The target is a bacterial YlxR domain-containing protein.

Target sequence: MAKQKKIPMRMCLGCQEMKPKKELIRVVRTPEGEVLIDKTGKKAGRGAYICPSLSCFEKAKKGKKFEKALNHPVSPEIIEKLQQELTESEQS

Starting nanobody (VHH), numbered sequentially along the chain: QLQLVESGGGLVQAGGSLRLSCTASGSFDDMGWFRQGPGKEREFVAVIDLYDGDTYYVDSVKGRFTISRDNAKNTLYLQMNSLKSEDTAVYYCAAQRRTPKRPAYWGKGTRVTVSS

Backbone model:
């Protein structure tokens, strides 16, 4: 099995299942204290992962799992922005 | 071609009930409802996880609205009871697939007007 590549796996905050990292959305707390979706995977800071799914997002929100994983408060305005970004069809 | 077609909107008296429907032409992992009231931004109303059946609601509709689905008809419902004037809005059906990562799909909306 020398050529079989190990697929990086992360746990979704919502459903708490291990998923391929490339299938998940990274939410990051930047060094400046901003909480945002990291569409590139390259932003500096503490990261957490969720499925690209409103229900997984709602599960994570209800359990305060973003705040726990990022060790940082997340304002309602940021939560609403994250929810909107999960439903958008493209990025600019 | 994936489509979401809403129906069931209309004029209803405060305290009344209305059931919205959304028929999907394909399969999804989540389905839900959003609404946009006059002069307001679109807001989340409810979502159902189509794998485990879990449902989530915005606080203002809890105990009054029920999201459900009929798998045989590939149709999502929103039962709205004890309607209030602040529930007046255009209601949109939305759906997502988790894998592969895709944009959300949206219907064109159905208007609900709650009169006092």
């Amino acid at each position: 099995m020398a050529k079989q590549k190990k697929i990086p796996m992360r746990m979704c905050l919502g459903c708490q299942e291990m998923k391929p990292k490339k299938e998940l959305i990274r939410v990051v707390r930047t060094p400046e204290g901003e909480v945002l979706i990291d569409k590139t995977g390259k932003k500096a800071g503490r990261g957490a992962y969720i499925c690209p799914s409103l229900s997984c997002f709602e599960k994570a929100k209800k359990g305060k799992k973003f705040e726990k994983a990022l060790n940082h408060p997340v304002s309602p305005e940021i939560i609403e922005k994250l929810q909107q970004e999960l439903t958008e069809s493209e990025q600019s | 071609q994936l489509q979401l077609v809403e129906s069931g909107g209309g004029l209803v008296q405060a305290g009344g009930s209305l059931r919205l429907s959304c028929t999907a032409s394909g399969s999804f992992d989540d389905m839900g409802w959003f609404r946009q009231g006059p002069g307001k931004e679109r807001e989340f109303v409810a979502v159902i996880d189509l794998y485990d059946g879990d449902t989530y609601y915005v606080d203002s509709v809890k105990g009054r609205f029920t999201i459900s689905r009929d798998n045989a008809k590939n149709t999502l419902y929103l039962q709205m009871n004890s309607l209030k004037s602040e529930d007046t809005a255009v209601y949109y059906c939305a759906a997502q697939r988790r894998t592969p990562k895709r944009p959300a799909y949206w219907g064109k909306g159905t208007r609900v007007t709650v009169s006092s």

All structures and binding outcomes here are computational estimates, and none has been measured.

## Design 1: D52→Y + D54→N

Binder residues D52 and D54, which each formed a salt bridge with target K59, became tyrosine and asparagine. For this variant, the predicted strength of binding shrank, so the starting nanobody remained the template, the best design so far and the base for further replacements. Neither new side chain could be placed reliably. Removing negative charge beside the lysine was the likely cost, though the two positions were not separated.

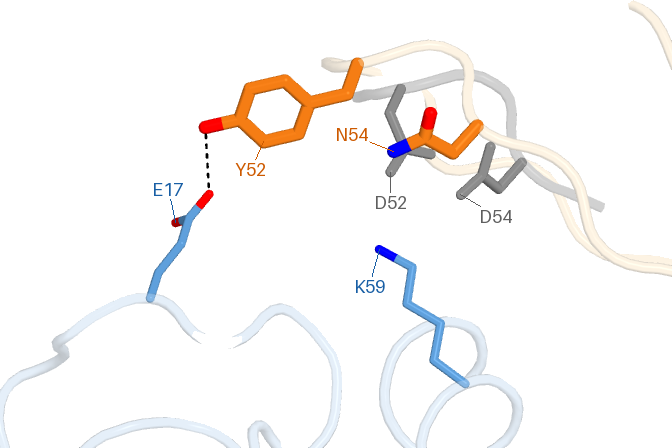
D52→Y + D54→N near target E17 and K59, with old side chains in gray, new ones in orange and target residues in blue. Each close-up shows one of several predicted models, with close polar atoms joined by dashes; the description keeps to bonds found in a majority of the models.

## Design 2: Y56→R

Binder Y56 rested against target E58, K59 and K62. With arginine in its place, affinity was expected to decrease, and the template kept tyrosine. No dependable pose emerged, but a positive charge beside those lysines may have been unwelcome, and arginine lacks the ring that lay against them.

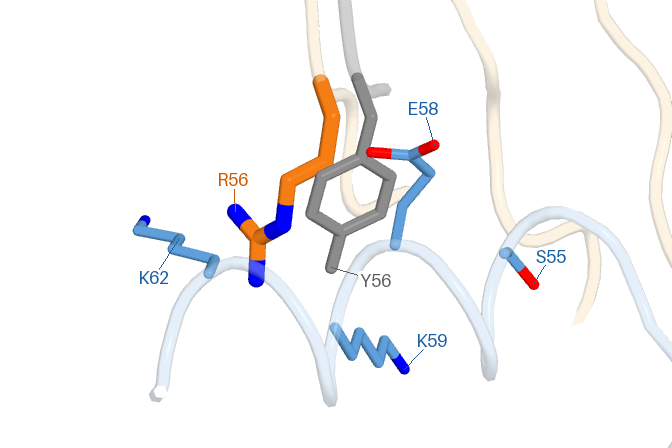
Y56→R beside target S55, E58, K59 and K62.

## Design 3: D30→I + D49→S

Binder D30 hydrogen-bonded to target S53 and S55 and to the backbone of L54 and S55, while binder D49 touched target S55 and formed a salt bridge with K59. The change to isoleucine and serine hurt predicted binding and was dropped. The new arrangement was uncertain. Isoleucine's side chain cannot hydrogen-bond and serine cannot form a salt bridge, so either loss could have been responsible.

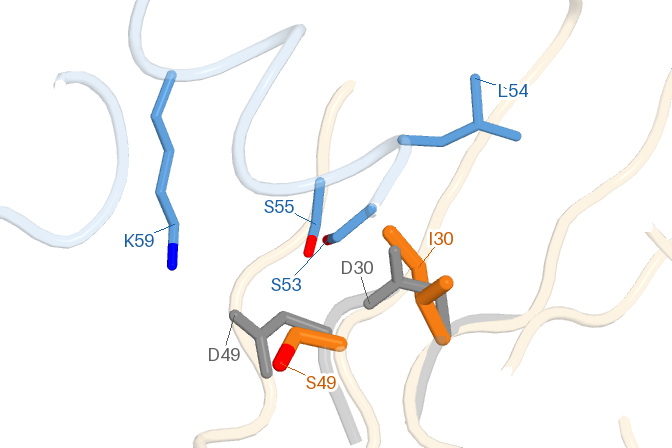
D30→I + D49→S laid onto the template's pose, with target S53, L54, S55 and K59.

## Design 4: T99→S

Binder T99 only grazed target E23. For the serine variant, the computed strength of binding grew, and it became the template. S99 made a hydrogen bond to that glutamate. Both residues carry a hydroxyl, so losing threonine's methyl probably let it turn toward the carboxylate more easily.

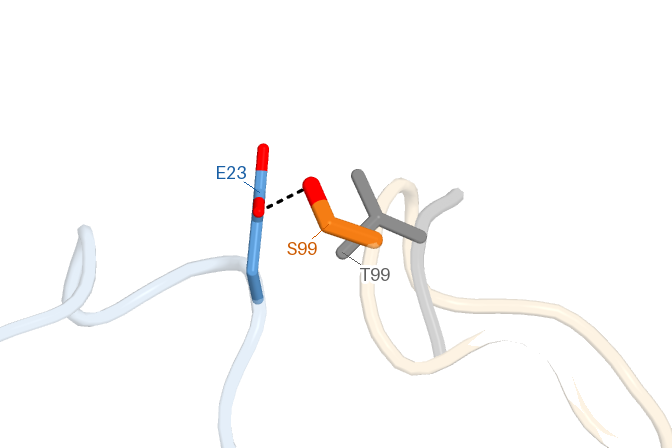
T99→S next to target E23.

## Design 5: Y56→W + S99→T

In the new template, binder Y56 lay against target E58 and K59 and hydrogen-bonded to K59, while binder S99 bonded to target E23. With tryptophan at 56 and threonine back at 99, affinity was predicted to decrease, and neither was kept.

W56 covered target S55, E58 and K59, and T99 touched target E23, but both positions lost their hydrogen bonds. Binder F44 also left target E58. Simple contact apparently did not make up for the polar interactions.

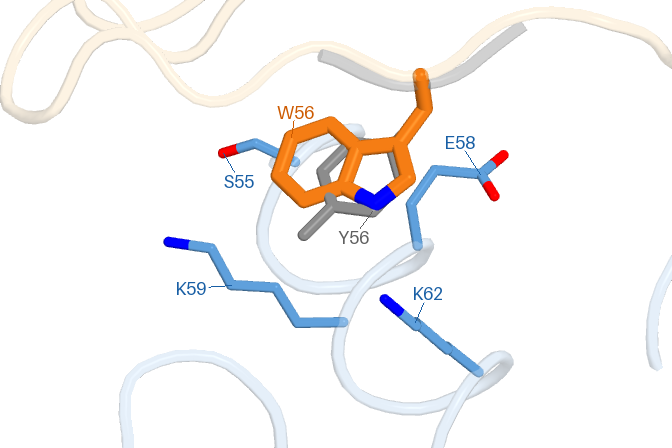
Y56→W with target S55, E58, K59 and K62.

## Design 6: R97→Y + P103→F

Binder R97 brushed target P52, and binder P103 sat against target S89. Making both aromatic hurt modelled binding badly, leaving the template unchanged. The pose was too uncertain to read contacts from. Bulky rings and the loss of proline's rigidity may have disturbed CDR3, the nanobody's third binding loop.

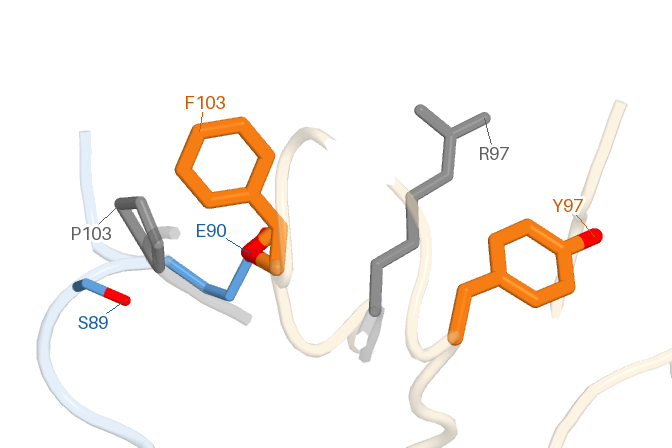
R97→Y + P103→F with target S89 and E90.

## Design 7: D30→N

Binder D30, with its hydrogen bonds to target S53, L54 and S55, became the similarly shaped but neutral asparagine. The predicted strength of binding shrank sharply, so aspartate stayed.

Although N30 had no reliable placement, the chemistry suggests a reason. Target L54 and S55 begin a helix, where exposed backbone NH groups favor a negative hydrogen-bond acceptor. Asparagine removes the charge and turns one accepting oxygen into a donor group.

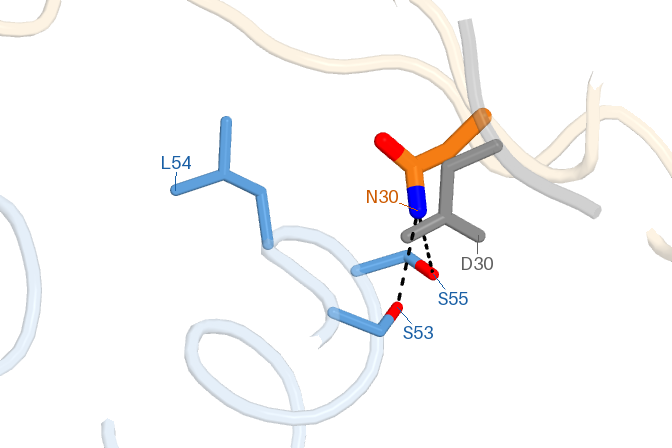
D30→N at target S53, L54 and S55.

## Design 8: D30→N + Q96→T

The same asparagine was paired with threonine in place of binder Q96, which had hydrogen-bonded to the backbone of target P52 and L54 and touched S53. Affinity was expected to fall steeply, and the pair was discarded. No trustworthy pose was found. Since D30→N alone had already done comparable damage, this said little about threonine except that it offered no rescue.

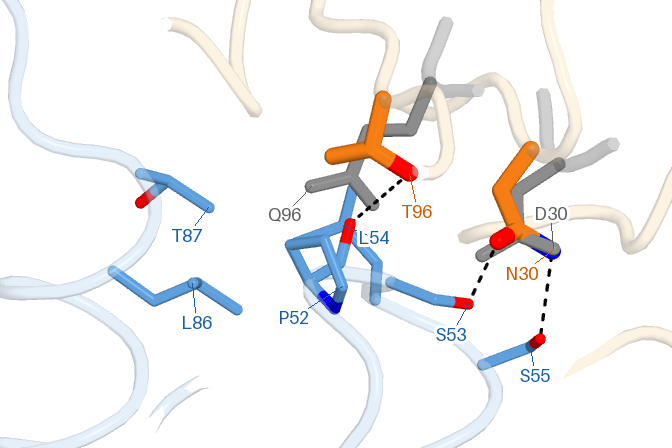
D30→N + Q96→T with target P52 to S55, L86 and T87.

## Design 9: K101→L

Binder K101 lay against target E23 and P52. The change to leucine greatly hurt predicted binding, and lysine was retained. Leucine's contacts could not be established. A branched, greasy side chain plausibly suited this partly acidic patch less than a long, flexible one with a charged tip.

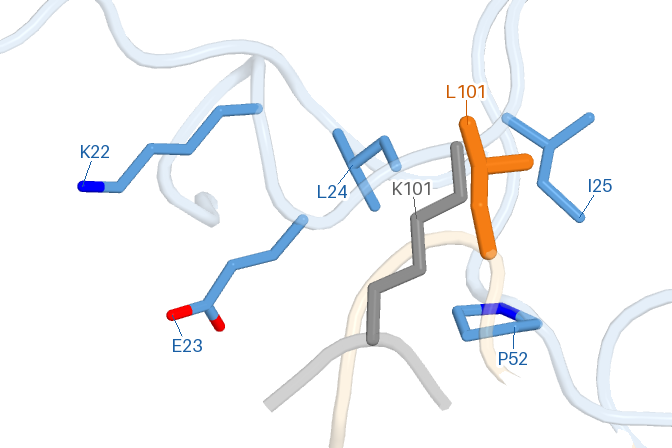
K101→L laid onto the template's pose, with target K22 to I25 and P52.

## Design 10: Y56→W

This time tryptophan alone replaced binder Y56, the ring against target E58 and K59. The modelled strength of binding shrank, and the template stood.

W56 again touched target S55, E58 and K59 without the hydrogen bond. Binder D54 also lost its salt bridge to target K59, and the positive binder R98 came close to that lysine. The larger ring seems to have upset the local charge pairing, even with binder S99 intact.

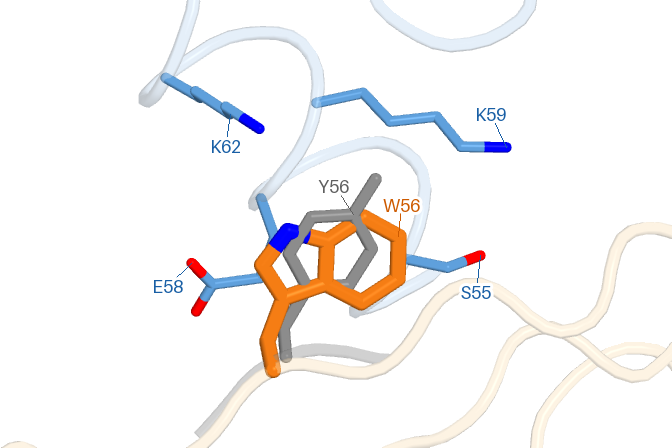
Y56→W among target S55, E58, K59 and K62.

## Design 11: A104→Q

Binder A104 nestled against target T87. With glutamine there, affinity was predicted to decrease, so alanine remained. Q104 only skimmed target L54 and T87. Binder P100 gained contact with target E23, but binder R98 left target C51, and binder K101 left target E23 and P52. The longer side chain may have shifted the loop while adding little itself.

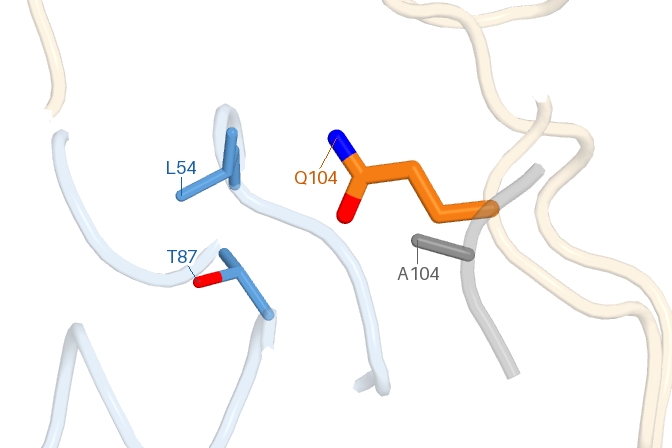
A104→Q near target L54 and T87.

## Design 12: D30→Q + D49→H

Binder D30 held the target's S53 to S55 stretch, and binder D49 engaged target S55 and K59. The change to glutamine and histidine severely hurt computed binding and was not carried forward. The variant lacked a credible pose. Both positions lost their negative charge and grew larger, which fit the earlier losses whenever D30 was replaced, though histidine's share was unknown.

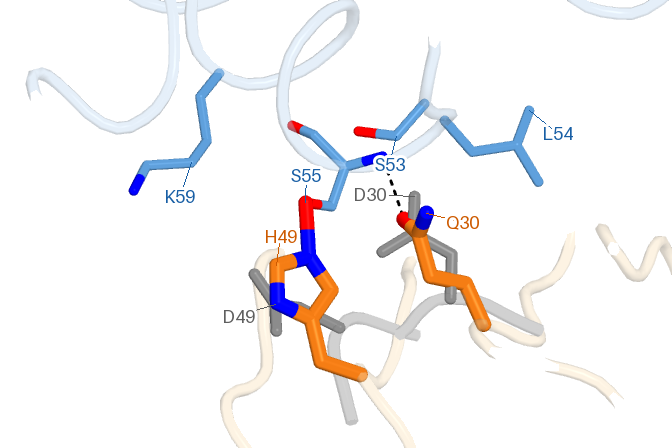
D30→Q + D49→H with target S53, L54, S55 and K59.

## Design 13: P103→R

Arginine replaced binder P103, which leaned on target S89. For this variant, the expected strength of binding shrank, and proline stayed.

R103 hardly reached target E90 and formed no salt bridge. Binder R102 picked up target I25 and P52, and binder Y56 picked up target K62, while binder K101 lost target E23 and P52. That reshuffling suggested proline had helped set the loop's shape.

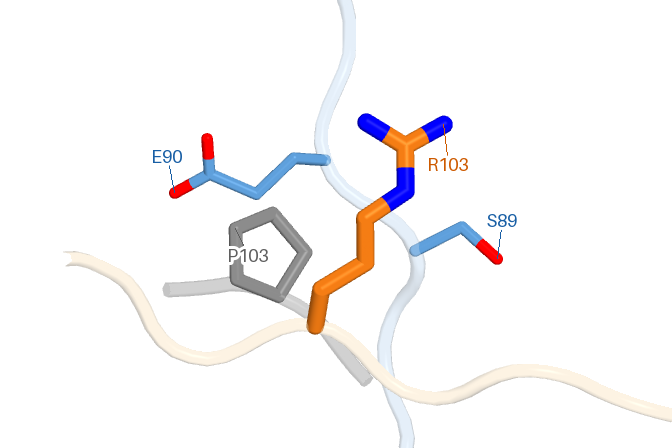
P103→R beside target S89 and E90.

## Design 14: Q96→H

Binder Q96 bonded to the backbone of target P52 and L54 and touched S53. With histidine there, affinity was predicted to increase, and H96 joined S99 in the template.

The histidine lay against target P52, S53 and L54 and hydrogen-bonded to the backbone of L86. Binder F44 and D49 also gained packing against target L54 and K59, respectively. A flat, polar ring probably filled this space better while still being able to bond to backbone.

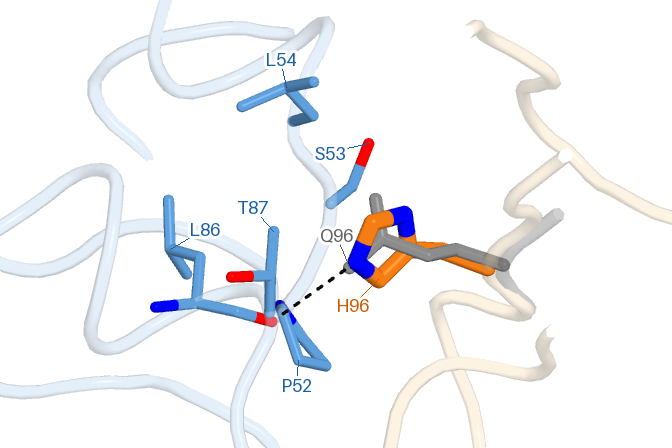
Q96→H among target P52, S53, L54, L86 and T87.

## Design 15: V47→D + D49→P

Binder V47 contacted target L54 and S55, and binder D49 made a hydrogen bond to target S55 and a salt bridge with K59. The change to aspartate and proline hurt predicted binding heavily and was set aside. With no reliable pose, the possible causes included a charge beside the target's leucine, the missing salt bridge and a backbone distorted by proline.

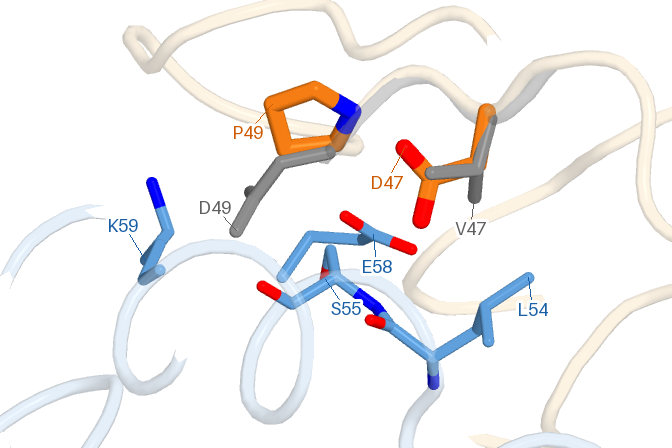
V47→D + D49→P laid onto the template's pose, with target L54, S55, E58 and K59.

## Design 16: R97→N + P100→I

Binder R97 and P100 made only glancing contact with target P52 and E23, respectively. For the variant with asparagine and isoleucine, the modelled strength of binding grew, and both entered the template.

The new residues merely brushed target P52, so their own contacts did not explain the gain. Elsewhere, binder H96 settled against target L86, and binder A104 formed a backbone-to-backbone hydrogen bond with that leucine. Binder K101 gave up target E23 and P52. The pair may have let the loop sit better, but neither replacement could be credited alone.

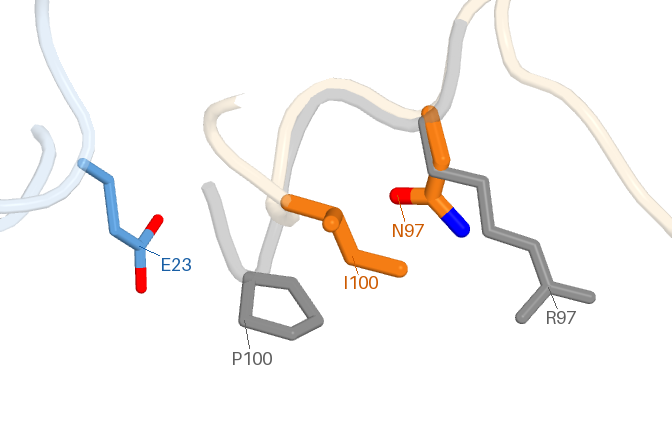
R97→N + P100→I with target E23.

## Design 17: A104→Y

Binder A104 now had its backbone bonded to that of target L86. With tyrosine in its place, affinity was expected to drop sharply, and alanine was kept.

Y104 touched target L54, L86 and T87 and bonded to the L54 backbone, but the backbone link to L86 was gone. Binder F34, Y56 and H96 lost contact with target T87, K62 and S53, respectively, and binder R98 approached the like-charged target K19. As with glutamine, extra bulk probably cost more around it than it gained locally.

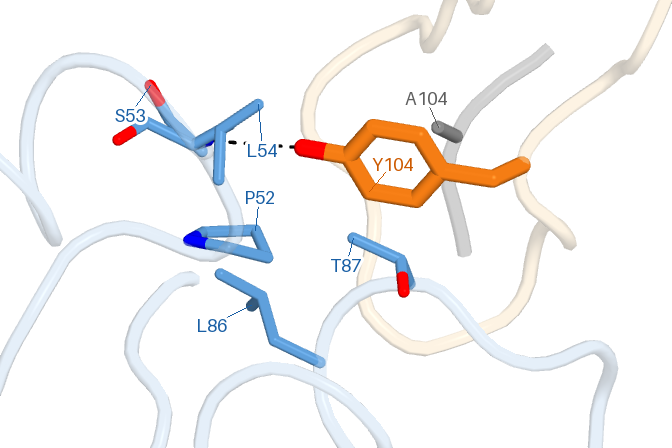
A104→Y among target P52, S53, L54, L86 and T87.

## Design 18: R102→H

Binder R102 had only marginal contact with target P52. The change to histidine hurt computed binding, so arginine remained. H102 touched the same proline just as lightly, and the contacts offered no explanation.

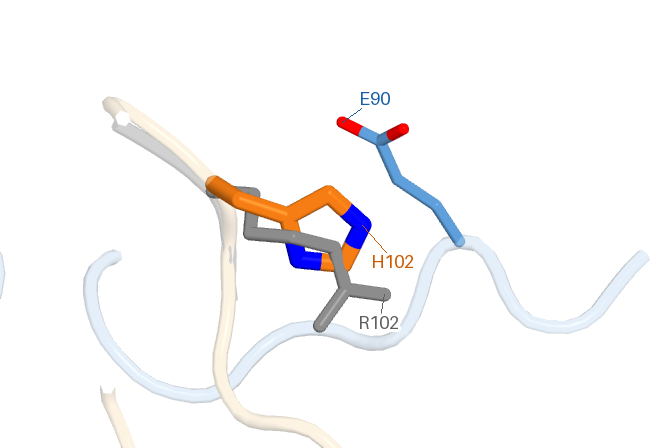
R102→H with target E90.

## Design 19: I100→S + K101→R

Binder I100 grazed target P52, while binder K101 now bonded to the backbone of target L24 and rested on I25. For the variant with serine and arginine, the predicted strength of binding shrank greatly, and the template held.

S100 had no consistent target contact, and R101 bonded instead to the backbone of target E23, lying against E23 and P52. Binder H96 gained a bond to the target P52 backbone but lost its bond to L54 and its packing on L54 and L86. Either replacement could have pulled the loop out of position.

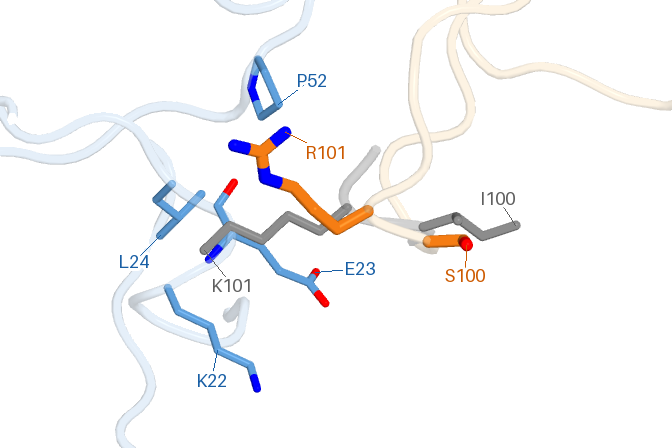
I100→S + K101→R, with the old binder laid onto the new pose, near target K22, E23, L24 and P52.

## The final design and what the target favors

The best design overall was design 16, carrying Q96→H + R97→N + T99→S + P100→I. It was predicted to bind far better than the starting nanobody, with moderate confidence in the modelled interface.

Final sequence: QLQLVESGGGLVQAGGSLRLSCTASGSFDDMGWFRQGPGKEREFVAVIDLYDGDTYYVDSVKGRFTISRDNAKNTLYLQMNSLKSEDTAVYYCAAHNRSIKRPAYWGKGTRVTVSS

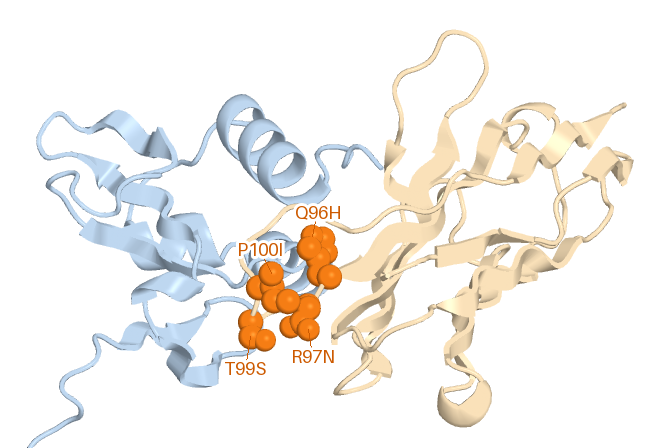
The whole final complex, with the target in pale blue, the binder in pale orange and side chains that differ from the start as orange spheres.

The predictions favored a binder anchored where the target's helix begins, at S53 to S55. Binder position 30 called for aspartate, and even asparagine was very costly. Along that helix, target K59 was best served by binder D49, D52 and D54, though these were only changed in pairs of replacements, and by tyrosine at binder position 56 over arginine or tryptophan. Binder R98, F34, F44 and W106 also lined the interface but were never varied.

In the binder's CDR3, the predictions favored histidine at 96 to span target L54 and L86, serine over threonine at 99, and N97 together with I100. They also favored keeping lysine at 101, arginine at 102, proline at 103 and a small alanine at 104, whose backbone could meet target L86.

They argued against neutralizing the binder's interface aspartates, adding positive charge near target K59, and putting large side chains at binder positions 103 and 104, even when those made new contacts of their own.